# Tuning a minibinder against BilA

The target is the ubiquitin-like domain of BilA, a bacterial ISG15-like protein from Collimonas sp.: IRATVHYLDKTETRDFAPGARIRAVKAHAVDVFHIPPKDAGEHVLQLCNSLERPASDTPLHTLADHNTCAVCFDLVPEKRIEG

The starting design, a 77-residue minibinder, is: GSLLDQFIELLEEARNLITSEEQREEVEEMLNIARDSKSRGHDEYAKSIKITFKDFFEELGKTHPKIFEAYMALLNQ

The two are predicted to dock like this:
């Protein structure tokens, strides 16, 4: 499954096993975007062009487009939507 | 670095405790992420990676309490 993550003006794309879960995608993103520990815990993955925030234990294969085997996320602050 | 090495060892221990094929596949991907980060020399972001897997270790800790204790010890370093 090809997962793309957008964070600010940055983009990262990585292939994951179909059984990999959202938390694996987030872990890769916080590493390559150099997100410090304080901020990593305060951010969540949200589906692109959506307000949906699938649970961290959601397998990627349940979210991916069946034709492209791809999924897109925005890495956003958990509280920003509320406030 | 030693922080990522300890976390990789913890993930290897978790893999040995897991009997579910689905959970093993997840842990193998977690190992890939940690090993890739180590190869990039990103030791200062090791805690960011560890924090992201907290809920996985909380769930595994329900049946294997010692692995959650080890995880928390590493996280609090």
């Amino acid at each position: 499954i090809r997962a793309t993550v957008h964070y600010l003006d940055k983009t990262e794309t990585r292939d994951f096993a179909p059984g990999a879960r959202i938390r694996a995608v987030k872990a890769h993103a916080v590493d390559v975007f150099h997100i410090p520990p304080k901020d990593a815990g305060e951010h969540v993955l949200q589906l692109c062009n959506s307000l949906e925030r699938p649970a961290s234990d959601t397998p990627l294969h349940t979210l991916a487009d069946h034709n492209t085997c791809a999924v897109c996320f925005d890495l956003v602050p958990e509280k920003r939507i509320e406030g | 670095g030693s922080l990522l090495d300890q976390f990789i060892e913890l993930l290897e221990e978790a893999r040995n405790l897991i009997t579910s094929e689905e959970q093993r596949e997840e842990v193998e991907e977690m190992l890939n992420i940690a090993r890739d980060s180590k190869s990039r020399g990103h030791d200062e972001y090791a805690k960011s990676i560890k924090i992201t897997f907290k809920d996985f270790f909380e769930e595994l800790g329900k049946t294997h309490p010692k692995i959650f204790e080890a995880y928390m010890a590493l996280l609090n370093q």

The site centres on a target helix carrying R23, K26, A27, V30 and D31, flanked by R14 through R21 and by a loop containing H34, I35 and P37. The binder meets it mainly with its second and third helices. All structures and binding effects here are computed predictions, not measurements.

Each design modifies the reference, the best design so far, and is compared with it. Residues are the binder's unless marked as the target's.

1. What do R40N and T52A do to the starting design? Predicted binding is about the same, so the reference stays. N40 gives up the salt bridge to target D31. A52, in the third helix, still rests against target K26 and A27 but no longer reaches target R23. Both lost contacts appear dispensable in this pairing.

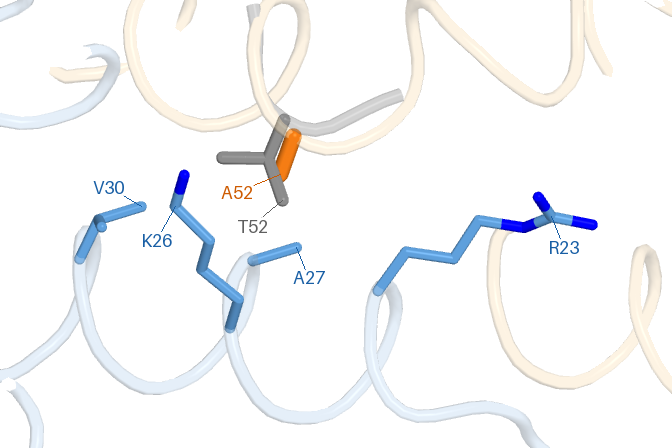
T52A beside target R23, K26, A27 and V30, with the old side chain gray, the new one orange and target residues blue. Here and below, any dashes link polar atoms that lie close in one sampled model; some don't hold up in repeat predictions, and the text doesn't count them.

2. How do E29M and I49K fare? The modelled interaction gets far weaker, and both are dropped. In the reference, E29 pairs with target R14 and hydrogen-bonds to the backbone of target A17, while I49 lies against target D31. Methionine cannot replace those polar bonds, but this design has no reliable placement, leaving the cause uncertain.

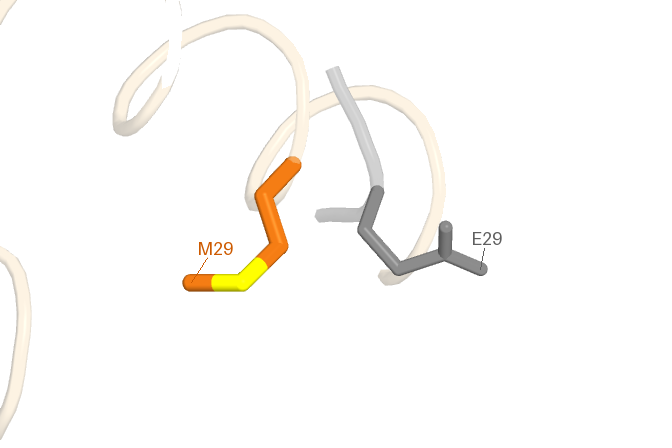
E29M, with the old binder overlaid on the new pose and no target residue near enough to draw.

3. What about Y45L and F56R, both in the third helix? This is a far poorer predicted binder and is set aside. Y45 ordinarily leans on target H34 and I35, and F56 on target R23. An arginine facing that arginine could be repelled, though the new arrangement is too uncertain to tell.

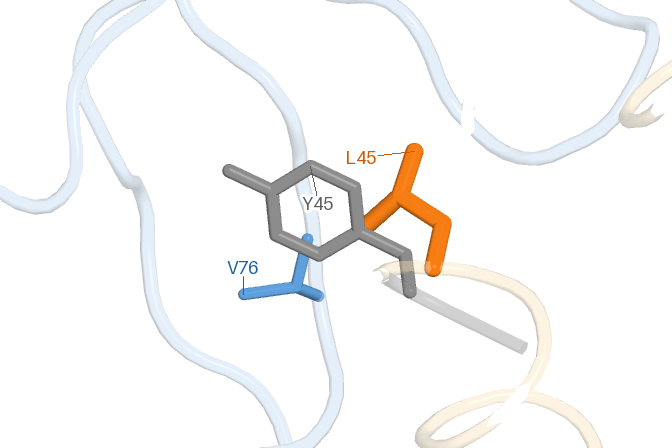
Y45L with target V76, the old binder overlaid on the new pose.

4. What happens with R40L and T52L? Predicted binding is weaker, and the reference holds. L40 loses the salt bridge to target D31, while L52 trades target R23 for target V30 and A40. Since design 1 tolerates losing that bridge, leucine may fit poorly at one of these positions.

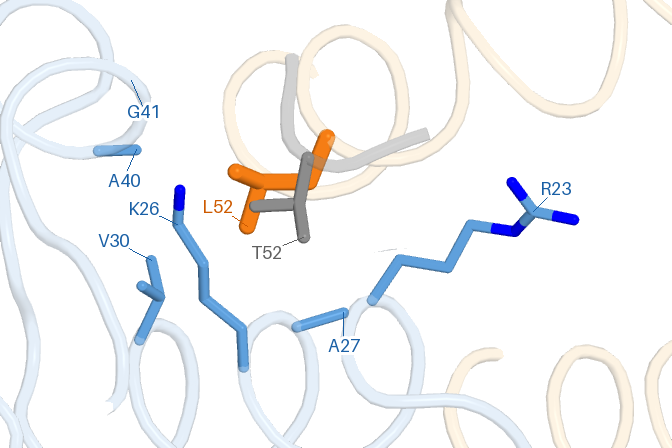
T52L among target R23, K26, A27, V30, A40 and G41.

5. Where do E29L, Y45L and F56W lead? They give far weaker predicted binding, and none is kept. Leucine removes the charge facing target R14, while the other changes reshape side chains that meet target H34, I35 and R23. Without a dependable model of the complex, their effects cannot be separated.

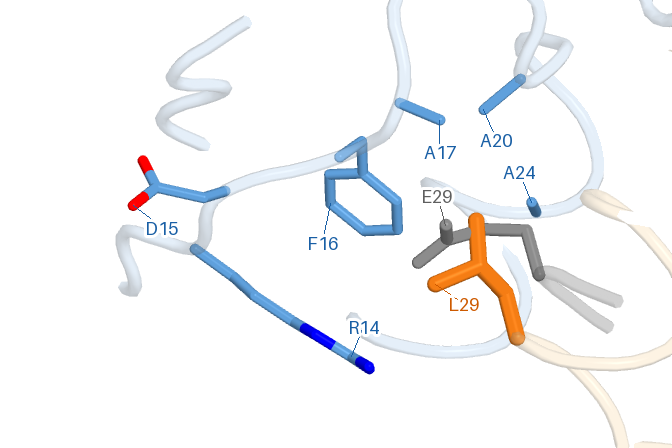
E29L with target R14, D15, F16, A17, A20 and A24.

6. How does the binder respond to E29W and F53A? The modelled interaction gets much weaker, so the starting design remains the reference. Tryptophan cannot form the salt bridge to target R14, and alanine removes the ring covering target R23, A24 and A27. Either loss might explain why no convincing bound position emerges.

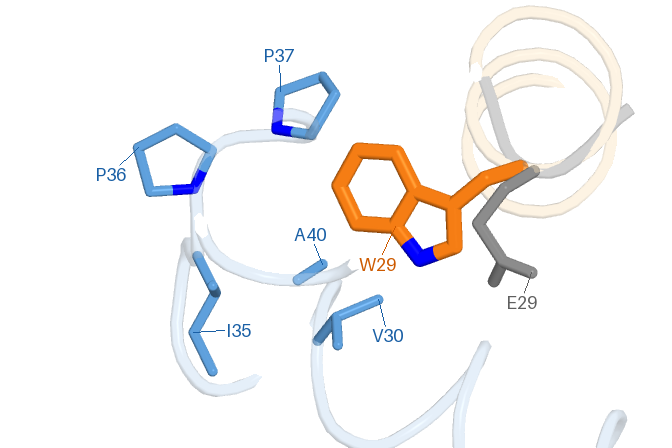
E29W with target V30, I35, P36, P37 and A40, the old binder overlaid on the new pose.

7. What follows from E26D and T52E? Predicted binding is slightly stronger, and this becomes the reference. D26, in the second helix, keeps the salt bridge to target R23 but loses the one to target R21. E52 gains one to target K26, and E25 now hydrogen-bonds to the backbone of target G19. These gains plausibly outweigh the loss.

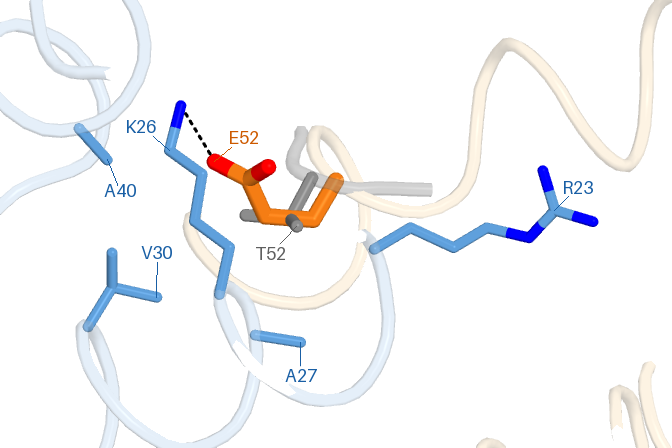
T52E beside target R23, K26, A27, V30 and A40.

8. What is the effect of I33D and F53D? The result is a far poorer predicted binder, which is discarded. In the reference, I33 nestles against target R14, F16, A27 and H28, and F53 against target R23 and A27. The new contacts cannot be trusted, but burying charges in this central patch is probably costly, even near arginines.

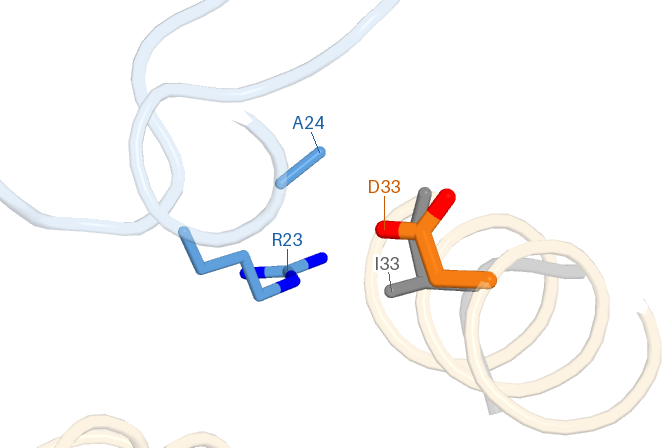
I33D with target R23 and A24, the old binder overlaid on the new pose.

9. What if the reversal D26E accompanies S37A? Predicted binding is weaker, so design 7 stands. E26 regains the salt bridge to target R21, but A37 cannot hydrogen-bond to target D31, and E25 loses its bond to the backbone of target G19. An extra salt bridge evidently need not improve the whole interface.

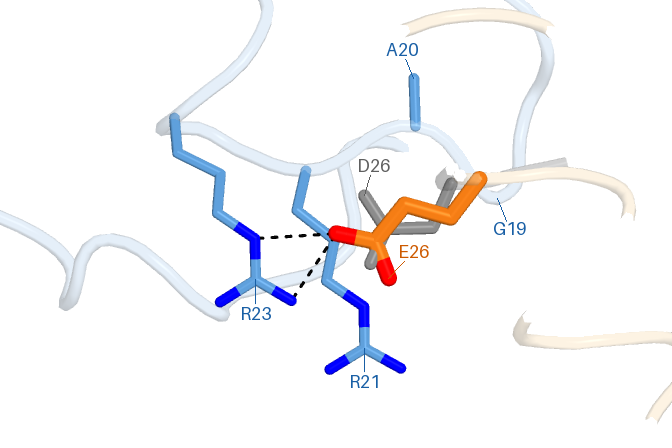
D26E near target G19, A20, R21 and R23.

10. How do N32S, S37A and E52A work together? The modelled interaction gets slightly stronger, and all three enter the reference. S32 hydrogen-bonds to target R14, which N32 only grazes. That may offset losing the S37 hydrogen bond to target D31 and the E52 salt bridge to target K26, neither of which appears essential.

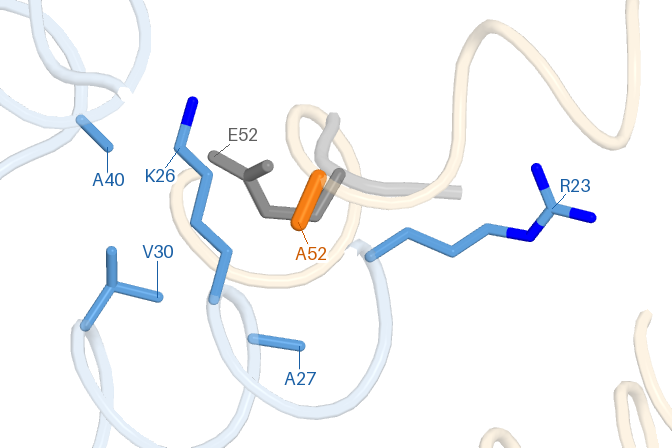
E52A beside target R23, K26, A27, V30 and A40.

11. What comes of S32A and S48A? This is a poorer predicted binder, so both serines stay. Removing their hydroxyls erases hydrogen bonds from position 32 to target R14 and from position 48 to the backbone of target I35. A48 touches target V30 and P37, but that apparently does not compensate.

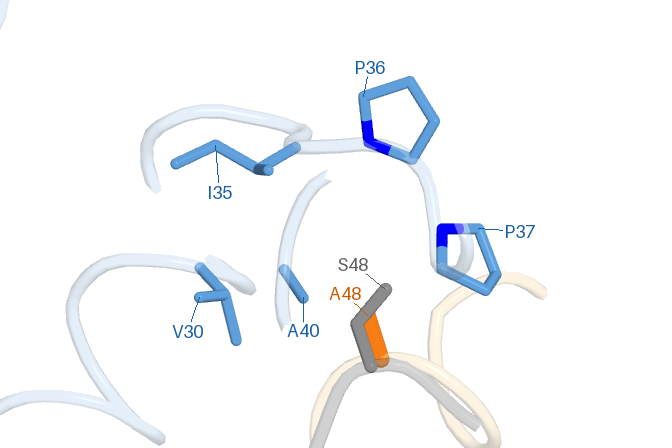
S48A among target V30, I35, P36, P37 and A40.

12. What do Y45N and F53L bring? Predicted binding is far stronger, making this the reference. Where tyrosine lies against target H34 and I35, N45 hydrogen-bonds to target H34 and to both the side chain and backbone of target D31. L53 preserves contact with target R23 and A27. The compact amide's network is a likely explanation, although neither change is tested alone.

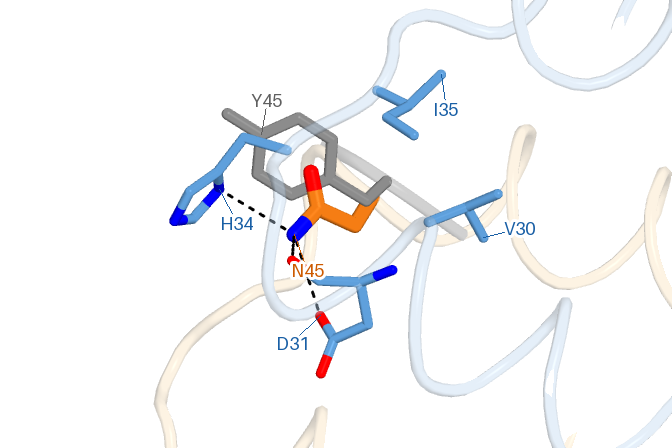
Y45N with target V30, D31, H34 and I35.

13. How does D26E fare alongside A52V? The modelled interaction is essentially unchanged, and design 12 remains the reference. E26 again pairs with target R21, and valine extends to target V30 and A40. Meanwhile E25 loses its hold on target G19, so gains and losses may cancel.

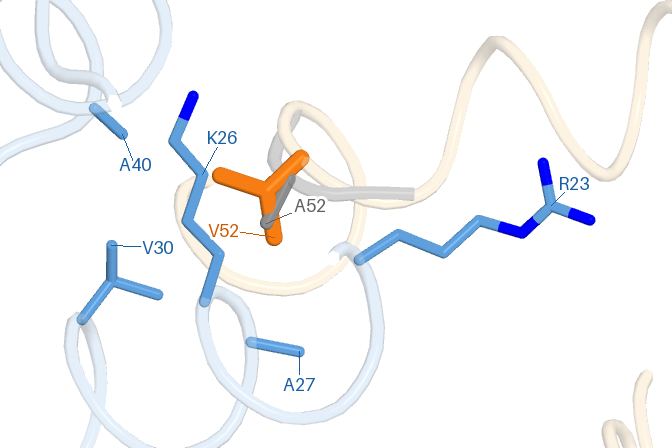
A52V beside target R23, K26, A27, V30 and A40.

14. What results from E25N, S32Y and E44L? Predicted binding is weaker, and none carries forward. N25 lets go of target A17 and G19, while Y32 touches target R14 without serine's hydrogen bond. The salt bridges from D36 to target R14 and from R40 to target D31 also disappear. These losses probably matter more than position 44, which only brushes target H34 beforehand.

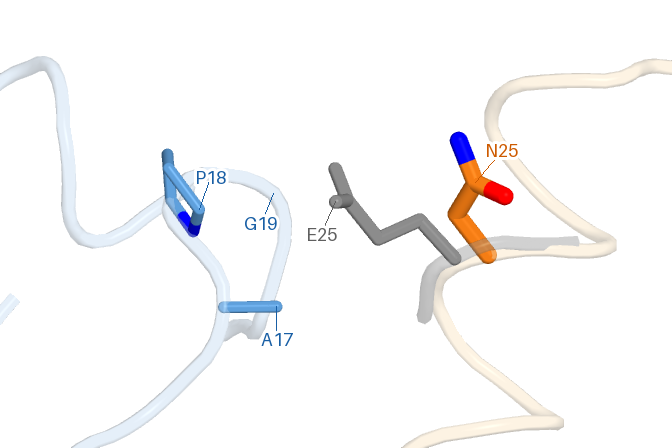
E25N near target A17, P18 and G19.

15. What happens with D26W and E29Q? The modelled interaction gets far weaker, and the reference is retained. W26 still touches target R21 but forfeits the salt bridge to target R23. Q29 keeps only its contact with target A20, losing target R14, F16 and A17. Glutamine is close to glutamate in size, suggesting that charge matters here, though the bulky tryptophan may share responsibility.

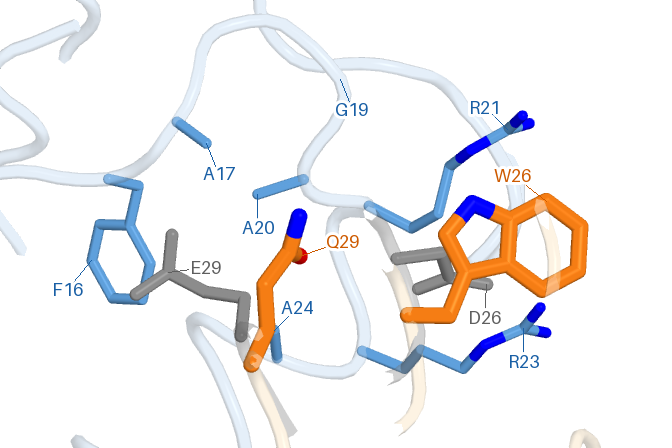
E29Q and D26W with target F16, A17, G19, A20, R21, R23 and A24.

The best overall is design 12, a far better predicted binder than the start, with a confidently modelled interface. It carries E26D, N32S, S37A, Y45N, T52A and F53L.

Its sequence is: GSLLDQFIELLEEARNLITSEEQREDVEEMLSIARDAKSRGHDENAKSIKIALKDFFEELGKTHPKIFEAYMALLNQ

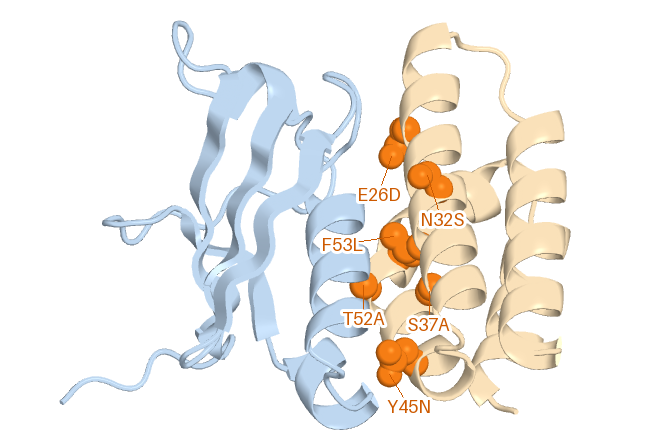
The whole final complex, with the target pale blue, the binder pale orange and side chains that differ from the start as orange spheres.

The predictions favor a nonpolar centre surrounded by well-matched polar groups. I33 and L53 cover the area around target A27, with F56 against target R23. Alanine suffices at position 52, where larger nonpolar side chains bring no evident benefit. Acids face the target's arginines: E29 and D36 at target R14, and D26 and D55 at target R23.

Around them, the predictions favor compact hydrogen-bonding side chains: N45 at target D31 and H34, S32 at target R14, and S48 at the backbone of target I35. The longer E25 reaches the backbone of target G19. With the caution that every change comes in combination, the predictions argue against putting charge at positions 33 and 53, removing the hydroxyls at 32 and 48, or replacing E29, since every design lacking it is a far poorer predicted binder.